# Mutations in a minibinder against a Streptomycetaceae HNH endonuclease signature motif containing protein

Target sequence: MRHAEDILAKHDGPRRTRTLLLRRALSEIGVPERCDMCGTPPEWNGKPMTLEIDHVNGDWSDDRRENLRLLCPNCHAITSTWCRGGSRSREAA

Starting binder sequence: SFDEHKKIEKKLLKLAKKLLKKAGKNPKLAKLFKIMNESFRQQFQDIIDEEDPDEDEEEEEYREQRMASALAMQADFIKKVKKKLKKQ

Predicted starting complex, target first:
């Protein structure tokens, strides 16, 4: 059994899946290396640019492939603020 | 380093505050600029908040790369707004 299929699933545990692990799983199954909203490749002004992982439904425990997309920092910032009414990662709330 | 990135973000927020004062002559631009600056600030803080004492070196380096990418795009946004304000 391939580990990507186990990683890209809905989880029951209290712990968030490590972001690098998710990123590697998406790469292993061939998800295109570009922002899903604006199309930008992982480059900006001639330098490498790291894409963010976005949980479409806002549930960080739901790591199913259909709930994940890659976004550039601009689109990710917009999505966190505008589309879901705020960030879920803030601990001081 | 993480400390260097935090210092850079603090400097960018200071510059954005100055530009926001100049944008006060254009309410629509000022509102958009304020929202986008808060979005960038929150994104950067979210990356900081992902810190885990059990991170290995690869995870730490990846998180630092994400911080650098976010700052670069924030800086570019600020430059573009600065250019628009010079045209006024």
């Amino acid at each position: 059994m391939r580990h990507a299929e186990d990683i890209l699933a809905k989880h029951d545990g209290p712990r968030r899946t490590r972001t690098l692990l998710l990123r590697r799983a998406l790469s292993e199954i061939g998800v295109p290396e570009r922002c899903d909203m604006c199309g930008t490749p992982p480059e900006w002004n001639g330098k490498p640019m790291t894409l963010e992982i976005d949980h479409v439904n806002g549930d960080w425990s739901d790591d199913r492939r259909e709930n994940l997309r890659l976004l550039c920092p601009n689109c990710h910032a917009i999505t966190s603020t505008w589309c879901r009414g705020g960030s879920r990662s803030r601990e001081a709330a | 380093s993480f400390d260097e990135h935090k210092k850079i973000e603090k400097k960018l927020l200071k510059l954005a505050k100055k530009l926001l004062k100049k944008a006060g002559k254009n309410p629509k631009l000022a509102k958009l600029f304020k929202i986008m600056n808060e979005s960038f600030r929150q994104q950067f803080q979210d990356i900081i908040d992902e810190e885990d004492p059990d991170e290995d070196e690869e995870e730490e380096e990846y998180r630092e790369q994400r911080m650098a990418s976010a700052l670069a795009m924030q800086a570019d946004f600020i430059k573009k707004v600065k250019k628009k304000l010079k045209k006024q």

All structures and binding outcomes here come from computation rather than experiment.

## F40T + Q43G

After F40T + Q43G, the binder is predicted to lose much affinity relative to the starting design. Both positions lie on helix 2, where F40 rests against target N74, while Q43 contacts target P73 and A77 and hydrogen-bonds to their backbone and to target H76. The variant cannot be placed reliably on the target. Shrinking both side chains probably removes too much packing and polar anchoring.

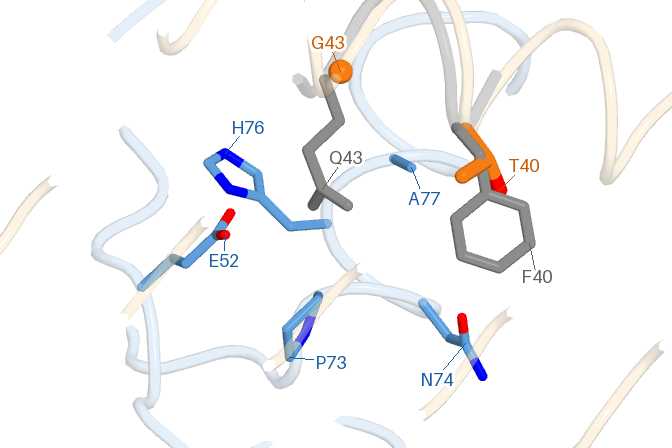
Q43G and F40T near target E52, P73, N74, H76 and A77, with old side chains gray, new ones orange and target residues blue. The close-ups each come from a single predicted structure, whose polar contacts are dashed; the discussion ignores those that don't recur across predictions.

## F40Q + I47N + R66S + A72L

Scoring F40Q + I47N + R66S + A72L suggests much poorer binding than the starting design. No dependable bound structure emerges. Besides replacing the F40 ring, the variant removes binder R66, which lies against target T50 and forms a salt bridge with target E52. Serine has neither the reach nor the charge for that role, although its effect cannot be separated from the other mutations.

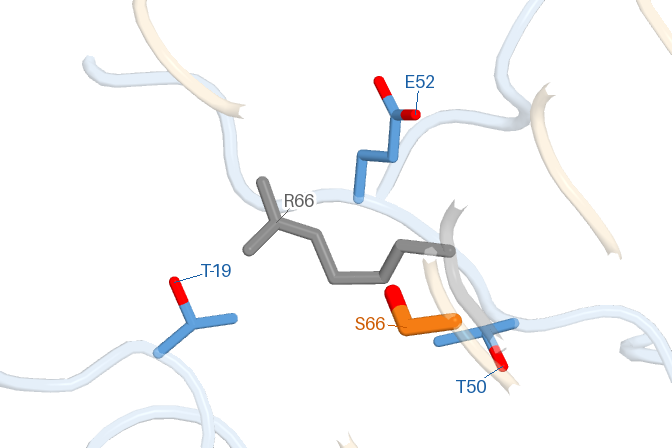
R66S beside target T19, T50 and E52.

## L15I + D46S + D52E

When introduced into this binder, L15I + D46S + D52E improves predicted binding, and this variant becomes the current lead. In the loop between helices 2 and 3, binder D52 has no lasting target contact, whereas the longer glutamate reaches target R18. Neighboring binder D54 gains a salt bridge to the same arginine. I15 and S46 make no steady contact, so a better fit of the acidic loop to R18 is the likeliest explanation.

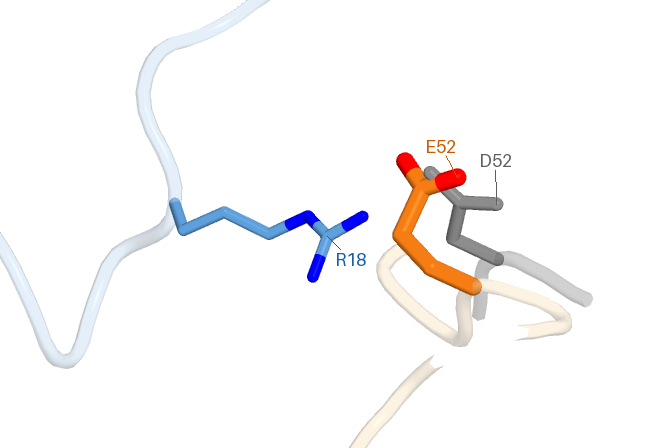
D52E beside target R18.

## Q43Y + E58V

Taken together, Q43Y + E58V appear to strongly disfavor binding in the model, compared with the current lead. The binder's position becomes uncertain. Q43 hydrogen-bonds to target H76 and the P73 backbone, in a space that may not admit a bulky ring. On helix 3, valine cannot replace the salt bridge from binder E58 to target R24.

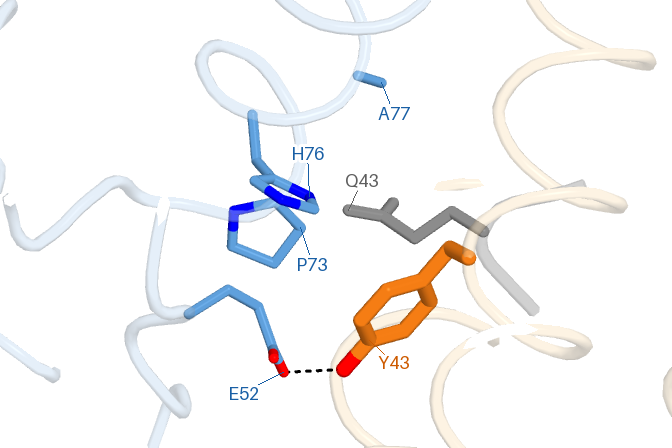
Q43Y among target E52, P73, H76 and A77.

## Q43Y + M73F

Computed for Q43Y + M73F: far weaker binding than the current lead, again without a reliable complex. Binder M73, on helix 3, fits against target W44, C72, P73 and N74, an uneven surface that may suit flexible methionine better than a rigid ring. Because Q43Y also occurs in the previous variant, it could explain both losses, leaving the effect of M73F unresolved.

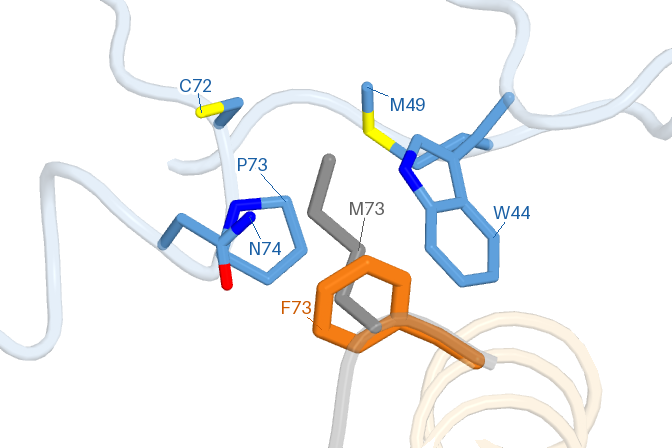
M73F among target W44, M49, C72, P73 and N74.

## E52K + D54L + E58Q + Y62I

After E52K + D54L + E58Q + Y62I, the binder is expected to fall far below the current lead in affinity. The model finds no convincing way to dock it. The mutations strip away acidic groups facing target R18 and R24 and put a positive charge near R18. They also remove the binder Y62 ring, which spans target T19, L20, R23 and T50. Charge and shape complementarity probably both suffer.

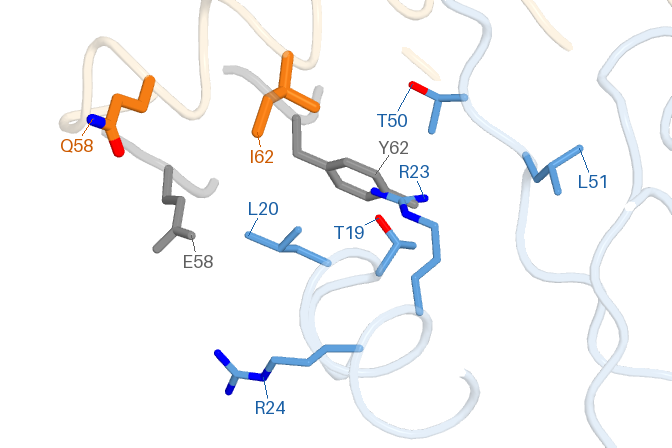
Y62I and E58Q near target T19, L20, R23, R24, T50 and L51.

## I35D + A70V

Scoring I35D + A70V suggests better binding, and this variant becomes the current lead. Binder A70 only grazes target P73, whereas valine sits against its nonpolar ring. Binder F40 also gains contact with target P73 and N74, and binder M36 with target A77. Meanwhile, I35D gives up packing against target T81 and W82, and hydrogen bonds to target T81 and H76 disappear. Closer packing around P73 may outweigh these losses.

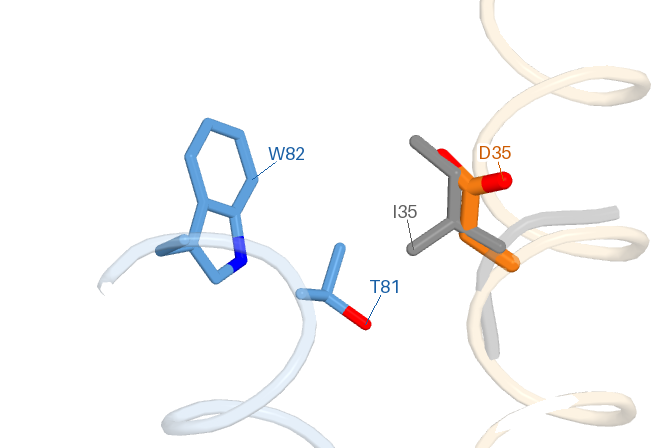
I35D beside target T81 and W82.

## S39G + Q43T + A72L + K86A

When introduced into the current lead, S39G + Q43T + A72L + K86A improves predicted binding, and all four mutations are carried forward. Compact T43 leaves target P73 but contacts target E52 and restores a hydrogen bond to target H76. L72 extends the old alanine's contact with target W44 to target K47, and binder D76 gains hydrogen bonds to target W44 and N45.

G39 only brushes target A77, perhaps letting helix 2 sit closer, while A86 stays clear of the target. No mutation can be credited alone, but A72L, also present in an earlier losing variant, is evidently compatible with predicted binding.

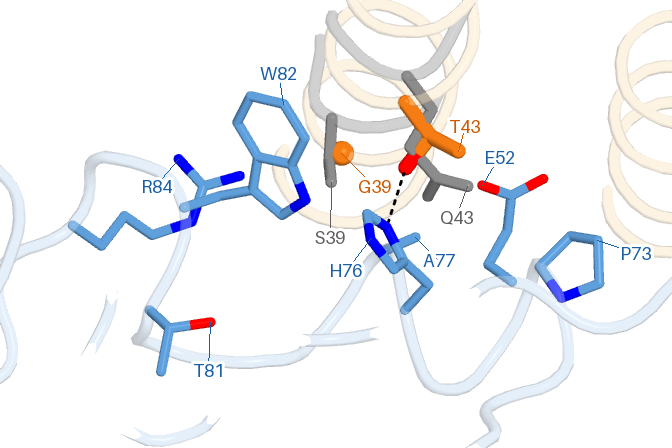
Q43T and S39G near target E52, P73, H76, A77, T81, W82 and R84.

## Q42M + E58A + Q65E + M73N

As a set, Q42M + E58A + Q65E + M73N appear to disfavor binding in the model, so the current lead stands. Binder N73 hydrogen-bonds to target N74 but loses methionine's contacts with target W44, M49 and C72. E58A removes the salt bridge to target R24, and position 65 remains marginal. The new hydrogen bonding and a contact from M42 to target S80 apparently do not repay the lost hydrophobic burial and charge pairing.

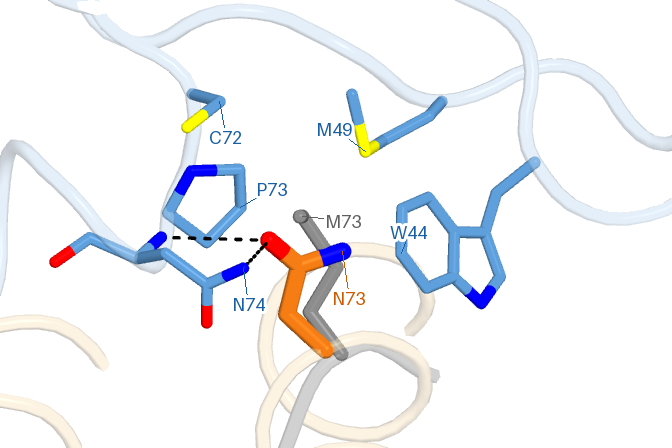
M73N among target W44, M49, C72, P73 and N74.

## G39A + I47T + E52K + D54E

Computed for G39A + I47T + E52K + D54E: weaker binding than the current lead. Binder K52 still touches target R18 but brings a like charge, and E54 fails to keep aspartate's salt bridge there. I47T loses contact with target E52. A39 meets target A77 more fully, yet binder T43 disengages from target H76, which may mean that even a methyl group displaces helix 2.

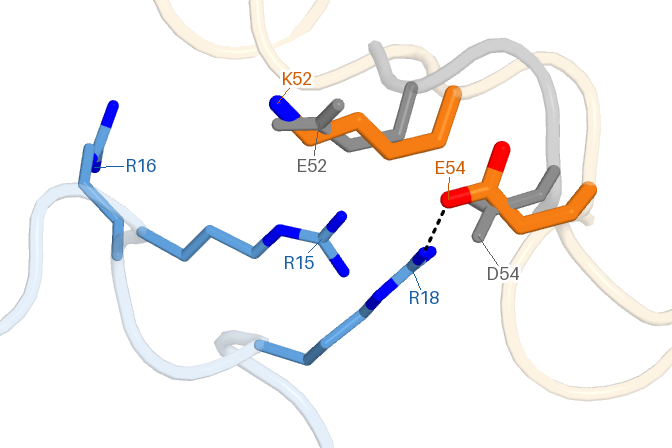
E52K and D54E near target R15, R16 and R18.

## E50I + E52D + E55D + E58M

After E50I + E52D + E55D + E58M, the binder is predicted to lose affinity relative to the current lead. Binder D52 forms salt bridges with target R15 and R18, and D55 with R18, although the D54 bridge disappears. Binder I50 gives up a salt bridge to target R16 and a hydrogen bond to target T19, and M58 loses the bridge to target R24. Extra pairing in the flexible loop seems a poor substitute for these helix-borne anchors.

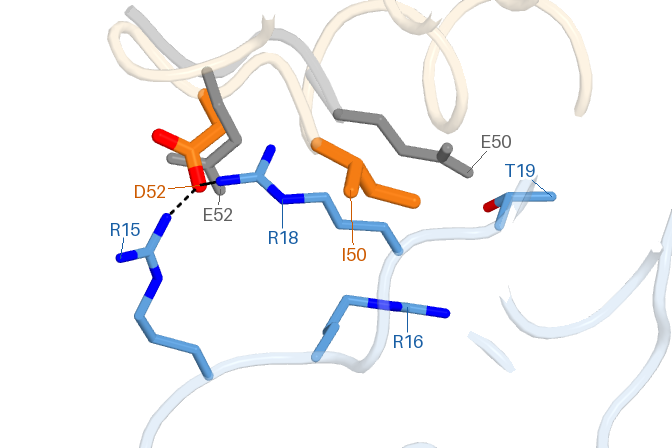
E52D and E50I near target R15, R16, R18 and T19.

## G39L + Y62F

Scoring G39L + Y62F suggests much poorer binding than the current lead. Binder F62 keeps tyrosine's packing partners, lacking only the hydroxyl. L39 reaches target A77 and I78, but binder M36 loses target I78, and F40 loses target P73 and N74. Binder E50 also ends up near the like-charged target E52. Leucine may wedge helix 2 out of place, though a cost from the missing hydroxyl cannot be excluded.

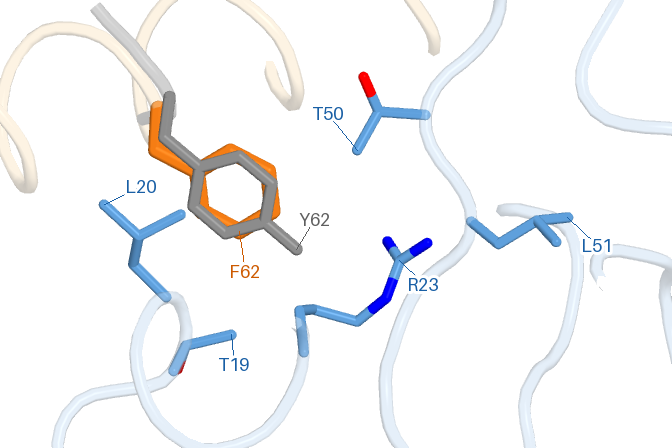
Y62F among target T19, L20, R23, T50 and L51.

## E55L + L72D

When introduced into the current lead, E55L + L72D impairs predicted binding. Binder D72 forms a salt bridge with target K47 but abandons target W44, and adjacent binder M73 loses target M49. L55 gains contact with target R18 while removing a negative charge from the loop. Covering tryptophan with a nonpolar side chain is probably worth more here than pairing with lysine.

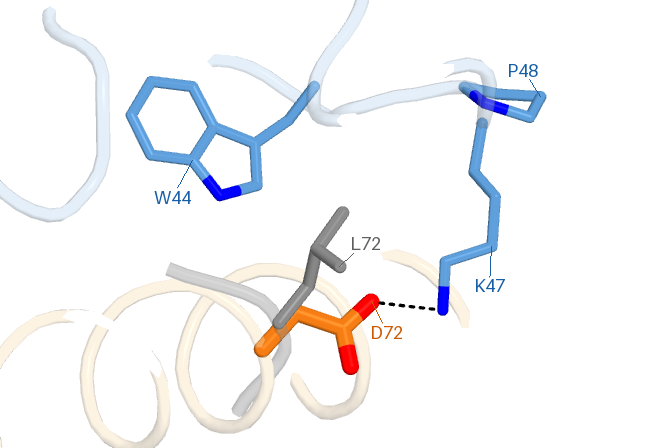
L72D near target W44, K47 and P48.

## E38K + T43S + S46N + Y62D

In combination, E38K + T43S + S46N + Y62D appear to disfavor modelled binding relative to the current lead. Binder D62 pairs with target R23 and still touches L20, but no longer covers target T19 or T50. S43 hydrogen-bonds to target E52 instead of H76, and the binder loop loses contacts with target R18. K38 and N46 make no steady contact, so the loss probably comes from the smaller side chains at 43 and 62.

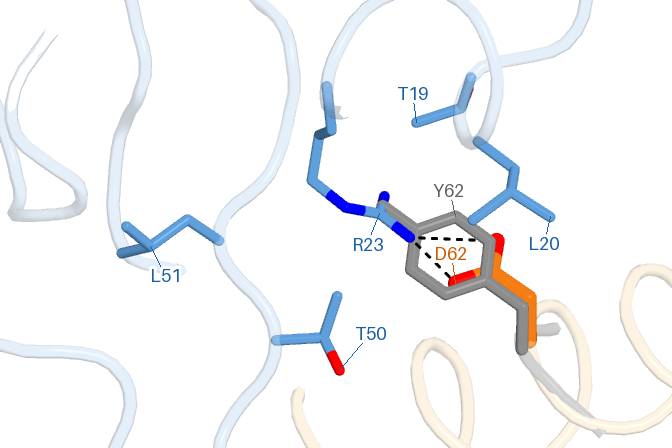
Y62D among target T19, L20, R23, T50 and L51.

## R66H + K80Y

Computed for R66H + K80Y: weaker binding than the current lead. Binder H66 stays against target T50, but loses target T19 and offers target E52 a hydrogen bond in place of a salt bridge. Binder T43 also loses target H76. Position 80 goes from a glancing contact with target W44 to none, which points to the shorter, largely neutral histidine as the likelier cause.

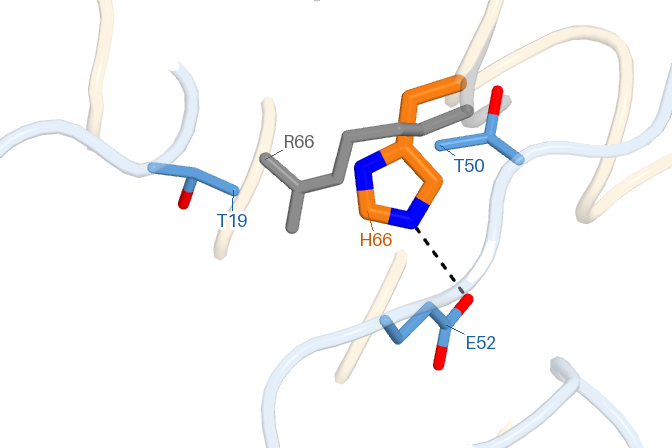
R66H beside target T19, T50 and E52.

## R66L + L72F

After R66L + L72F, the binder is expected to lose much affinity relative to the current lead. Binder F72 touches target W44 and K47, as leucine does. L66 lies against target T50 and E52, leaving that carboxylate without its arginine partner. Hydrogen bonds to target H76 and T19 also vanish, although the binder loop gains salt bridges to target R15 and R18. The loss fits the other replacements of R66, but the added bulk at 72 may contribute.

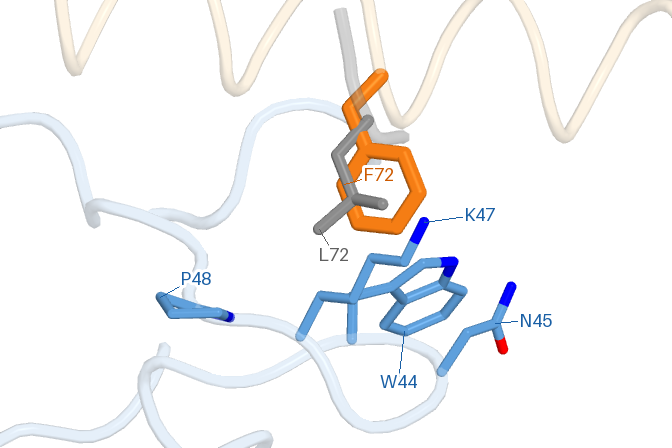
L72F near target W44, N45, K47 and P48.

## Final design

The best design carries L15I + I35D + S39G + Q43T + D46S + D52E + A70V + A72L + K86A. It is predicted to bind far better than the starting design, with a confidently modelled interface.

Final binder sequence: SFDEHKKIEKKLLKIAKKLLKKAGKNPKLAKLFKDMNEGFRQTFQSIIDEEEPDEDEEEEEYREQRMASVLLMQADFIKKVKKKLAKQ

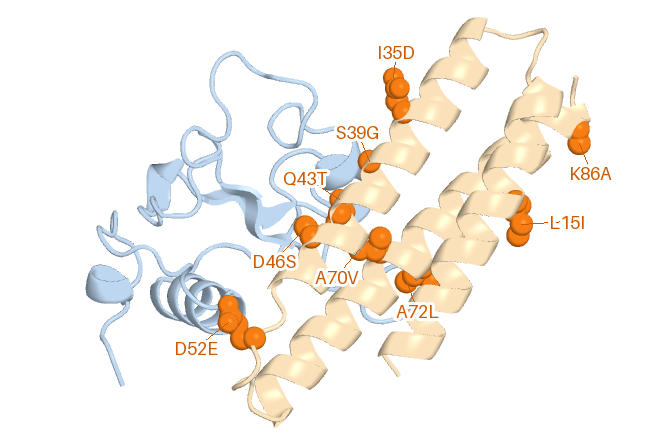
The whole final complex, with the target pale blue, the binder pale orange and side chains that differ from the start as orange spheres.

## What the predictions favor

Because mutations come in groups, these preferences are inferences. The predictions favor a nonpolar core on the binder: M36, F40, V70 and flexible M73 around target P73, N74, A77 and I78, with L72 and M73 covering target W44. Beside it, they favor glycine at binder position 39 and a compact threonine at 43, hydrogen-bonded to target H76.

The target's arginines call for acidic binder residues: E50 for R16, E52, D54 and E59 for R18, and E58 for R24. Target E52 is best matched by the long, positive binder R66. Binder Y62 supplies a broad ring across target T19, L20, R23 and T50, while binder S69 and D76 add hydrogen bonds to the target's T50 backbone and to its W44 and N45, respectively.

The changes to avoid are added bulk at binder position 39, tyrosine at 43, lysine at 52, and loss of charge at 50, 58 or 66. The predictions also disfavor trading broad packing at 62, 72 or 73 for a new salt bridge or hydrogen bond.